Designing an antibody against a snail lipoxygenase homology domain

Start with a histidine. It sits on a strand beside a pair of isoleucines in our target, lipoxygenase homology domain-containing protein 1-like isoform X1 from Physella acuta. The binder is an antibody Fv. Every structure and outcome here is computed, and none has been measured.

Target sequence: MSYVTVFGLLCLAVSIQTELTTKTPYIITVKTGTKFAAGTDATVFMKLNGLKGTTSKVVIEDKNATYFEMNCADHFIIMDDDVGQITSIEIGHDNSGIGPGWFLDNVEVAQVIGVYDNITEVPSLIKTRFDLQEWIPKDEKSKKLVKIITATSTETKPI

Starting design: VH: QVQLVQSGAEVKKPGSSVKVSCKTSGGSFLLSFINWVRQAPGQGPEWMGRVLPVLDDTNYAQKFQGRITITADKSTSTAYMELSSLTSEDTAIYYCARASPHRKRDALDYWGQGTLVTVSS VL: QSVLTQPPSASGTPGQRVTISCSGSSSNIGSSYVNWYQHLPGTAPKLLMSSNDKRPSGVPARFSGSKSGTSASLAISGLRSEDEADYYCASADIETDSLVFGGGTKLTVL

Predicted structure:
């Protein structure tokens, strides 16, 4: 105890480590439907709402690549705080571009759950499905259009 | 430092199969696309397919549909590519290579050393 | 036959600027990023240029890339003997849901 008690600052210095946050990967698969002109040229954004909180807004914009084409699945990985099991998502577009309307079929979000510091546990994958099968239409009155989609199903699998 | 280490060279007879391994280290195996690319003598590289290990999500080039299988063993961070019904036209160096799945950009930022597969009778 | 078209060879003398072209279509280069790979004999291919014009860590500044329409170009300024290699362009193709490559350009330093 000779060194530590004189320097309660060492305890404060160790407490500085509490500023480190653990980011969790979210694997997001977005399926654009098969309706005529289903794709969108608009900037797409989303948020993931879970039992413990909500992710930061994810914005998909890239003038050098094409996303969200008819009948395509697009994969994205984001790193954010652990929000727990996802119960709903917010997804939409900013009504930009020439063809901003978007027929969204579904979104699937996969989360890695588990603790490897206990070697007897194997991490699990929670896959949460969000079916829409609707247009997120062009909105002539607003710059943004958002749908809130409640989870359709949840599946847990070991990794 | 990311590393991809492949299994050794193989000599195969026509009609048989080959399974090439690709062990990764120093990066996230689960969150990376593991791609397979081959190059036959005098030819350009040819993409064969890929897997995203965390989802077991695979995508194969149409040319190889029906005779290629790509798998991921998450416990060993090892991907495998199996090609069946081999012919002499399958003689090539087979590479595995990694890409981040953040966008439709599929830059193969790390490559294995290559595995020579020779198909001859 | 390769989906993307490159000249089969290129040459230059030390200090020269050399360009290597890559031609594709609206389904690949026109809709996706272009990446370039350098392949030195006896080694694995190396990512030389990503996202049309981004230089990975460790790649000399004398390498540059560009994309216009359905075509891309790799430029090497201040050519050096160690640049003698095969060079490949690559892109995603949204119609075939695949990666496509050029046939390669063998660069000779005279």
């Amino acid at each position: 105890m000779s060194y530590v008690t004189v320097f309660g600052l060492l305890c404060l210095a160790v407490s500085i480590q509490t500023e480190l946050t653990t980011k969790t990967p979210y694997i997001i698969t977005v399926k654009t439907g098969t309706k005529f002109a289903a794709g969108t040229d608009a900037t797409v954004f989303m948020k993931l709402n879970g039992l413990k909180g909500t992710t930061s807004k994810v914005v998909i914009e890239d003038k050098n690549a094409t996303y969200f084409e008819m009948n395509c699945a697009d994969h994205f990985i984001i790193m954010d705080d652990d929000v727990g099991q996802i119960t709903s998502i917010e997804i939409g577009h900013d009504n930009s571009g020439i063809g901003p309307g978007w027929f969204l079929d579904n979104v699937e979000v996969a989360q890695v759950i588990g603790v490897y510091d206990n070697i007897t546990e194997v991490p699990s994958l929670i896959k949460t499905r969000f079916d829409l099968q609707e247009w997120i239409p062009k909105d002539e009155k607003s710059k943004k259009l958002v749908k809130i989609i409640t989870a359709t199903s949840t599946e847990t699998k070991p990794i | 430092q990311v590393q991809l280490v492949q299994s050794g060279a193989e000599v195969k007879k026509p009609g048989s199969s080959v399974k090439v391994s690709c062990k990764t280290s120093g990066g996230s195996f689960l969150l990376s696309f593991i791609n397979w690319v081959r190059q036959a003598p005098g030819q350009g590289p040819e993409w064969m397919g890929r897997v995203l290990p965390v989802l077991d999500d695979t995508n194969y080039a149409q040319k190889f549909q029906g005779r290629i299988t790509i798998t991921a063993d998450k416990s060993t961070s090892t991907a495998y590519m199996e090609l069946s019904s081999l012919t002499s036209e399958d003689t090539a160096i087979y590479y595995c290579a990694r890409a981040s799945p953040h966008r439709k950009r599929d830059a193969l930022d790390y490559w294995g050393q290559g595995t020579l597969v020779t198909v001859s009778s | 036959q390769s989906v993307l078209t490159q000249p089969p060879s290129a040459s230059g003398t030390p200090g020269q600027r050399v360009t290597i072209s890559c031609s594709g279509s609206s389904s690949n280069i026109g809709s996706s990023y272009v990446n370039w790979y350098q392949h030195l004999p006896g080694t694995a291919p190396k990512l030389l240029m990503s996202s049309n014009d981004k230089r990975p860590s460790g790649v000399p500044a004398r390498f540059s890339g560009s994309k216009s329409g359905t075509s891309a170009s790799l430029a090497i300024s201040g050519l050096r003997s160690e640049d003698e290699a095969d060079y490949y362009c690559a892109s995603a193709d949204i119609e075939t849901d695949s990666l496509v490559f050029g046939g390669g350009t063998k660069l000779t330093v005279l």

Numbering is sequential along each chain. Binder residues are labelled VH or VL, and unlabelled ones are the target's. Our histidine, H75, hydrogen-bonds to VH D57. Other VH side chains cover I27 and I77, while VL and CDR-H3 meet the loop from D62 to Y67.

1. We begin with VH L31Y and VH H102N. The leucine, in CDR-H1, rests against P25, I27 and I77; the histidine, in CDR-H3, grazes H75, F76 and I77. The predicted direction for binding is upward, and both swaps carry forward. VH Y31 keeps the leucine's partners and adds V112, and VH N102 hydrogen-bonds to Y67, though VH L30 leaves I159. Wider hydrophobic coverage, the new bond, or both may explain the gain.

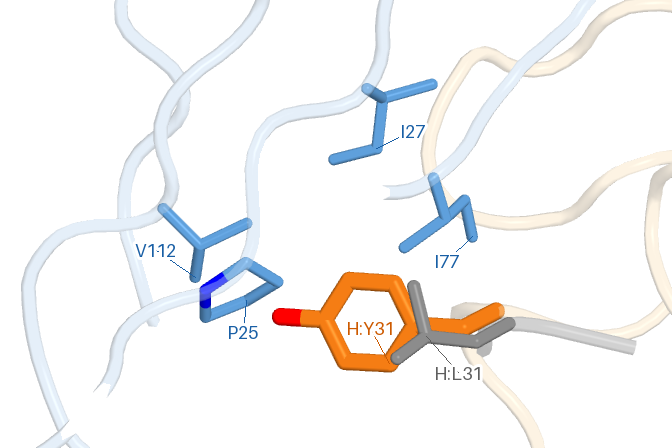
VH L31Y beside P25, I27, I77 and V112, with the old side chain gray, the new one orange and target residues blue. In every panel, a dashed line is a polar contact in that particular model; the text follows the consensus of the predictions, so the two can differ.

2. Next come VH N102D and VL Y33R. The asparagine bonds to Y67; the CDR-L1 tyrosine bonds to D62 and lies against N64 and A65. On this prediction, the pair would make binding far weaker. No reliable pose emerges. Losing the ring's packing, or charging a neutral bonding partner, could be responsible.

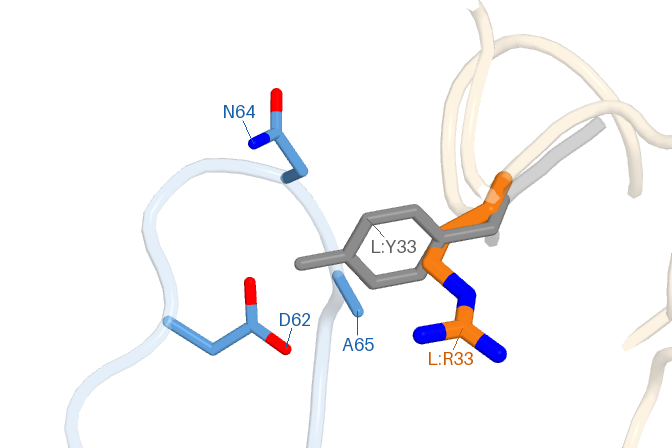
VL Y33R laid onto the earlier pose, near D62, N64 and A65.

3. Now take VH F33Y, VH D57P and VL S32E. Both VH residues currently just brush H75, and the serine has no lasting partner. With these swaps, the binder is expected to hold far more loosely. Its placement is uncertain, so we can only suspect that proline distorts CDR-H2 or that glutamate suits the acidic target loop poorly.

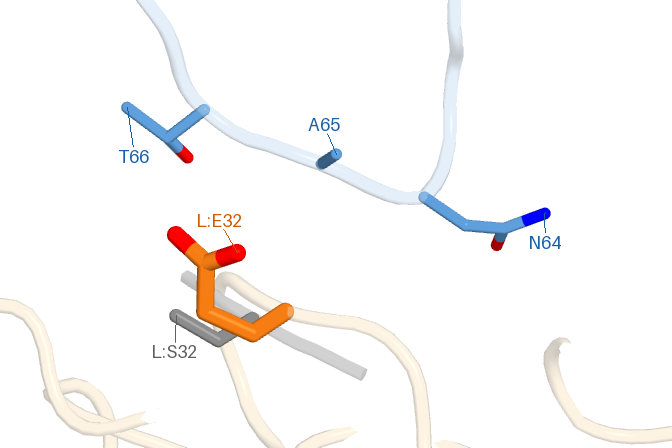
VL S32E with N64, A65 and T66.

4. This mutant combines VH L30S, VH Y31R, VH V54L and VL S32T. The tyrosine covers P25, I27, I77 and V112, the CDR-H2 valine touches I27, and the others have no steady contact. Compared with the best design so far, it shows a predicted loss of affinity. The binder sits differently, with VH R31 on L10, VL T32 on A37 and VH L54 disengaged. Arginine probably fits the hydrophobic patch poorly.

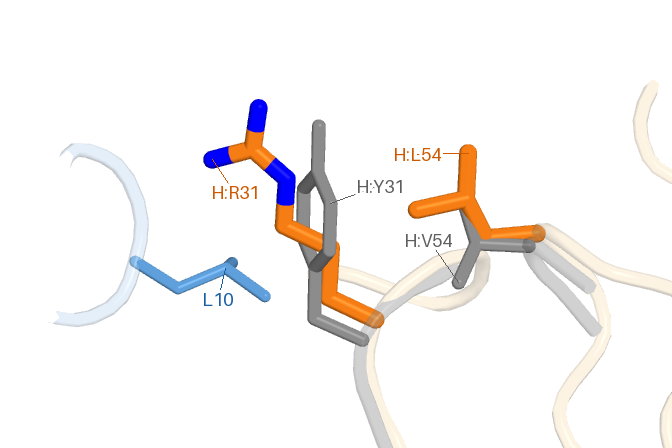
VH Y31R and VH V54L with L10, the old binder laid onto the new pose.

5. Consider VH F33Y with VL S31R. The phenylalanine skims H75, and the serine shares a backbone-to-backbone hydrogen bond with T66. The computed change in binding is essentially none, so neither swap is kept. VH Y33 still skims H75, and VL R31 only brushes N64, A65, T66 and E69. The added hydroxyl seems tolerated, shifting suspicion in mutant 3 toward the other swaps.

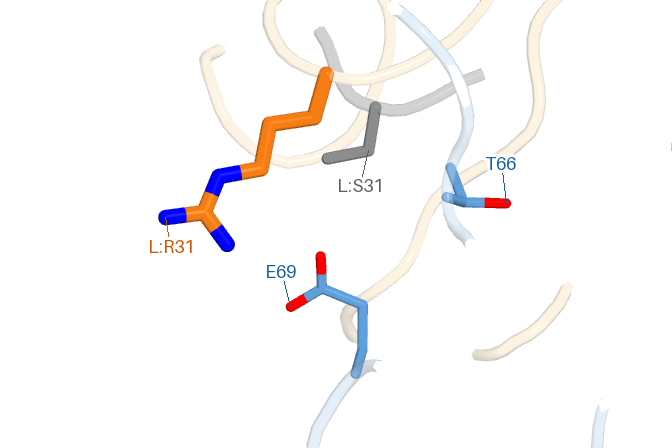
VL S31R with T66 and E69.

6. Here we have VH Y31V, VH K104Y and VH R105N. The tyrosine covers the hydrophobic patch. In CDR-H3, the lysine touches A65 and Y67, bonds to the T66 backbone and forms a salt bridge with D74; the arginine has no steady partner. The prediction is for much weaker binding, with no dependable pose. Valine may cover too little, and removing both positive charges may leave D74 unpaired.

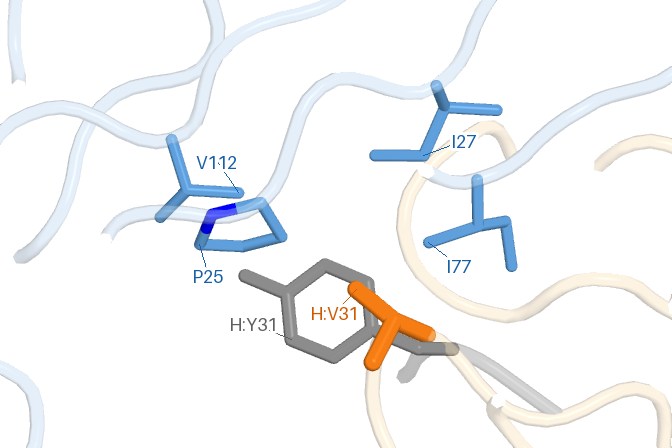
VH Y31V with P25, I27, I77 and V112.

7. We turn to VH L30E, VH V54I and VL N52L. The leucine makes no lasting contact, the valine meets I27, and the CDR-L2 asparagine grazes N64. Once these swaps are made, the modelled binder holds far more loosely. It cannot be placed with confidence, and the modest contacts at stake don't explain so large a drop.

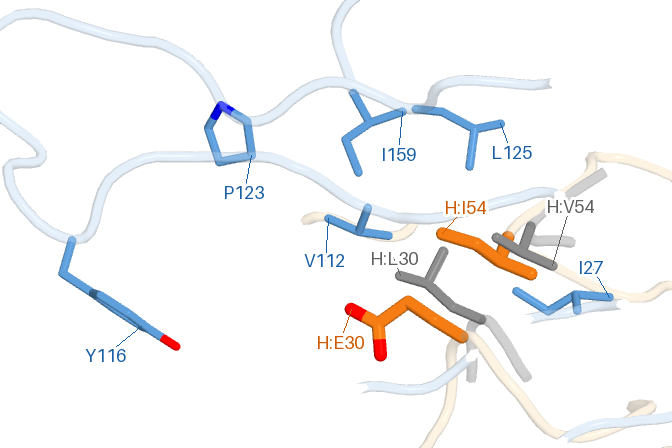
VH V54I and VH L30E with I27, V112, L125 and I159.

8. The swaps now are VH Y31K, VH N102S, VH R103E and VL S32T. The tyrosine covers the hydrophobic patch, the asparagine bonds to Y67, the arginine brushes H75, and the serine is unengaged. Against the best design so far, predicted affinity falls steeply. No convincing pose appears. A charge on the patch is again a plausible cost, though the other swaps may contribute.

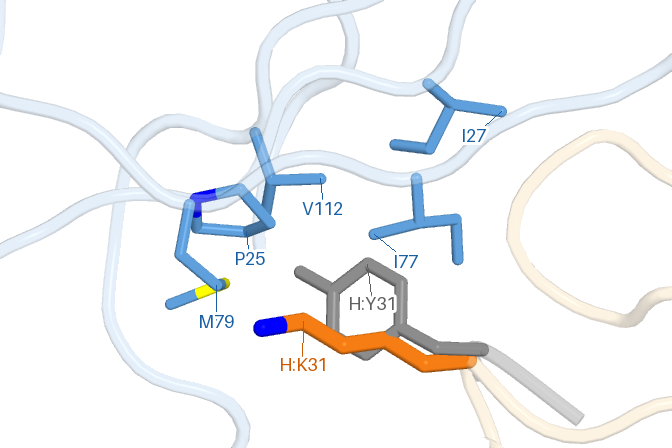
VH Y31K laid onto the earlier pose, near P25, I27, I77, M79 and V112.

9. Take VH Y31W, VH P101V, VH R103M and VL S32N. The tyrosine and the CDR-H3 proline share I77, while the arginine and serine offer little contact. Predicted binding heads sharply downward, and the pose is unresolved. Extra hydrophobicity is apparently not enough; losing proline's stiffness may unsettle the loop.

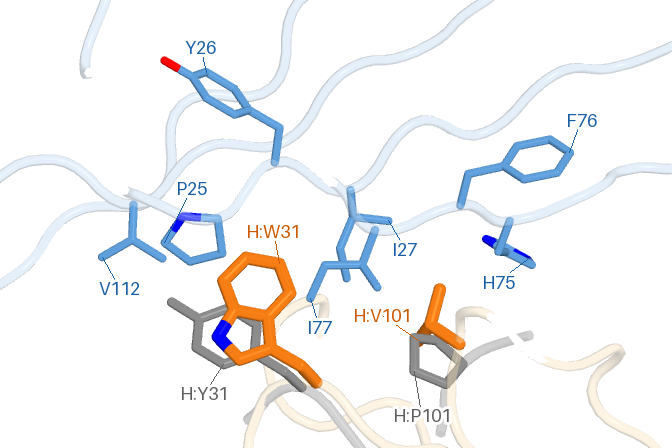
VH Y31W and VH P101V with P25, I27, H75, I77 and V112.

10. This mutant carries VH S100P, VH P101I, VH R103H and VL S31R. VH S100 has no steady partner, the proline touches I77, the arginine grazes H75, and VL S31 bonds to T66. By this estimate, binding would be stronger, and all four swaps carry forward. The pose shifts: VH I101 spans H75, F76 and I77, VH K104 adds packing against T66, and VL R31 keeps the backbone bond. Isoleucine may cover the strand better, while VH P100, itself out of steady contact, may brace the loop.

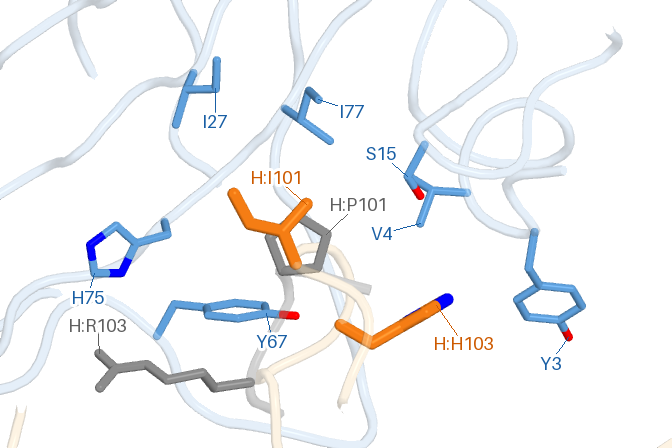
VH P101I and VH R103H with I27, Y67, H75 and I77.

11. Next are VH V54I, VH L55K, VH K104R and VL R31D. The first two original residues press on I27; the others bond to T66, with the lysine also pairing with D74. So changed, the binder is expected to grip far more loosely. In a different pose, VH R104 forms salt bridges with D41, D62 and E69, but both CDR-H2 positions leave I27. VH K55 bonds to N71 while facing a like charge, the target's K31. The new bridges apparently cannot repay those costs.

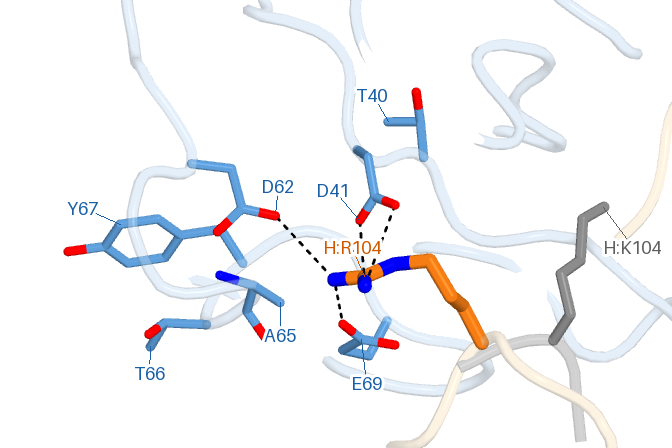
VH K104R with D41, D62, A65 and E69, the old binder laid onto the new pose.

12. Now consider VH Y31W, VH K104L and VL Y33H. The VH tyrosine covers the hydrophobic patch, the lysine holds A65 through Y67 and D74, and the VL tyrosine holds D62, N64 and A65. Relative to the best design so far, there is a large computed loss of affinity. VH W31 keeps the patch and adds Y116, but VH L104 disengages, VL H33 misses D62 while bonding to the N64 backbone, and VL R31 loses its T66 bond. The damage probably lies along this polar loop.

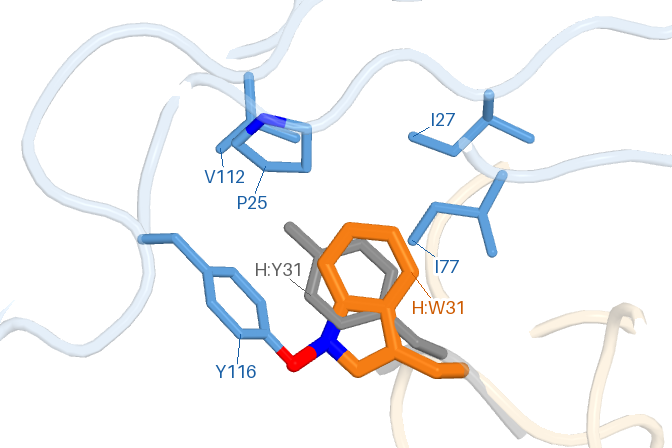
VH Y31W with P25, I27, I77, V112 and Y116.

13. Here come VH V54M, VH N102Y and VH R105W. The valine touches I27, the asparagine now bonds to the I77 backbone, and the arginine is unengaged. The predicted direction is steeply downward. In a shifted pose, VH M54 adds A110, Q111 and L125, but the backbone bond disappears, VH Y31 loses V112, VH I101 loses I77 and VH K74 loses I159. The added bulk may pry central contacts apart.

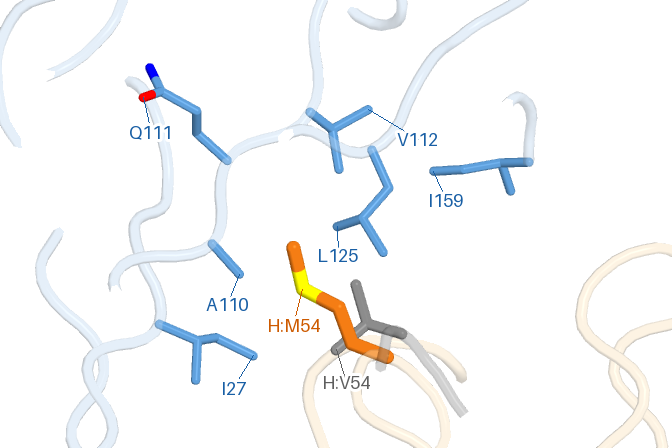
VH V54M with I27, A110, Q111 and L125.

14. We move to VH S32Y, VH K104D and VL T96I. Only the lysine has steady contacts, with A65 through Y67 and D74. On this prediction, the swaps would strengthen binding, and all three carry forward. None of the new residues steadily touches the target. Instead, VH R105 takes over T66, Y67 and D74, the VH H103 backbone bonds to Y67, and VH L52 meets H75, although VL R31 gives up T66. CDR-H3 seems to rearrange, supplying a substitute for the lysine that mutant 12 lacks, but no single swap can take the credit.

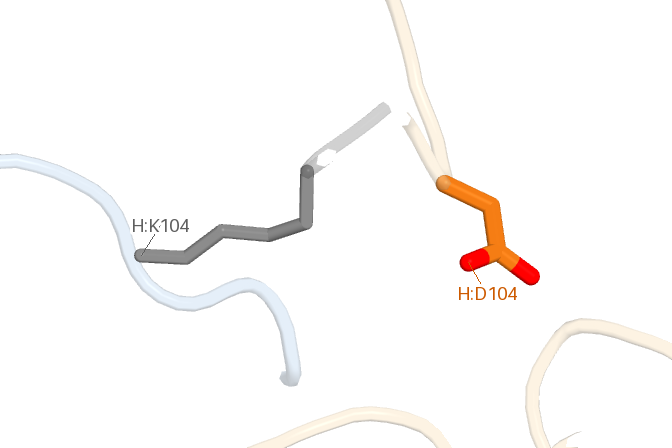
VH K104D, the old binder laid onto the new pose, with no target residue close enough to draw.

15. Take VH V54L, VH L55R, VH I101T and VL N52G. The valine and leucine share I27, the isoleucine spans H75 through I77, and the asparagine brushes N64. With these in place, predicted binding is far looser. No trustworthy pose results; arginine and threonine may be too polar for the surfaces they inherit.

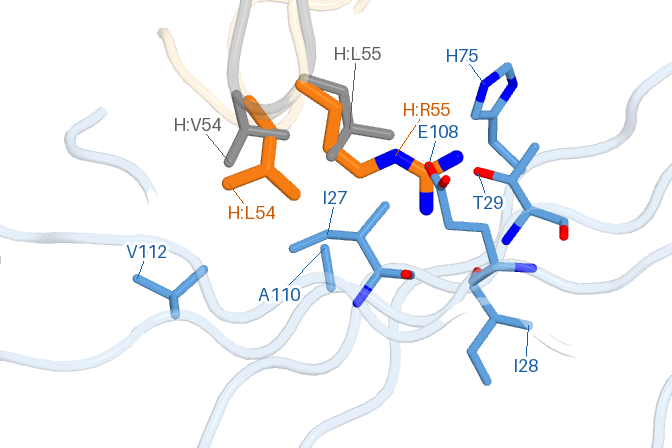
VH L55R and VH V54L laid onto the earlier pose, near I27, T29, H75 and A110.

The best design overall is mutant 14, which includes the swaps from mutants 1 and 10. It is predicted to bind far better than the start, with moderate confidence in its interface.

Final design: VH: QVQLVQSGAEVKKPGSSVKVSCKTSGGSFLYYFINWVRQAPGQGPEWMGRVLPVLDDTNYAQKFQGRITITADKSTSTAYMELSSLTSEDTAIYYCARAPINHDRDALDYWGQGTLVTVSS VL: QSVLTQPPSASGTPGQRVTISCSGSSSNIGRSYVNWYQHLPGTAPKLLMSSNDKRPSGVPARFSGSKSGTSASLAISGLRSEDEADYYCASADIEIDSLVFGGGTKLTVL

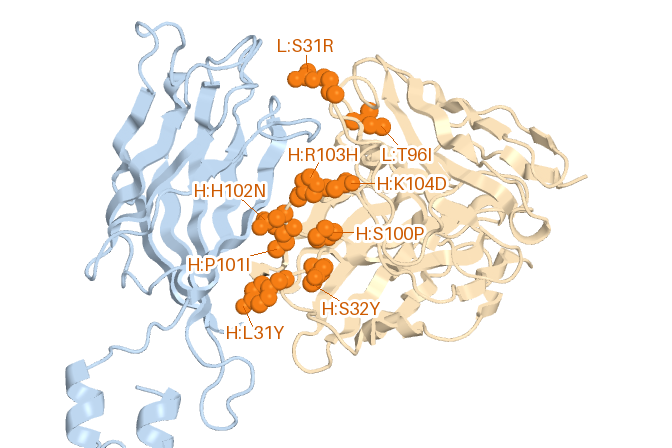
The final complex, target pale blue and binder pale orange, with side chains that differ from the start as orange spheres.

So what does this target want? Over the strands, the predictions favor hydrophobic coverage: tyrosine at VH 31 across P25, I27, I77 and V112, valine and leucine at VH 54 and 55 on I27, and isoleucine at VH 101 along H75 to I77. VH N102 adds a backbone bond to I77, and VH F33, VH L52 and VH D57 surround our histidine.

Around the loop, they favor positive partners for the acids, with VH R105 at D74 and VL R31 at D41 and E69, plus the ring of VL Y33 against N64 and A65. Because the swaps come in groups, these preferences are inferences. The predictions argue against charges on the hydrophobic patch, several bulky additions at once, and leaving D74 without a positive partner.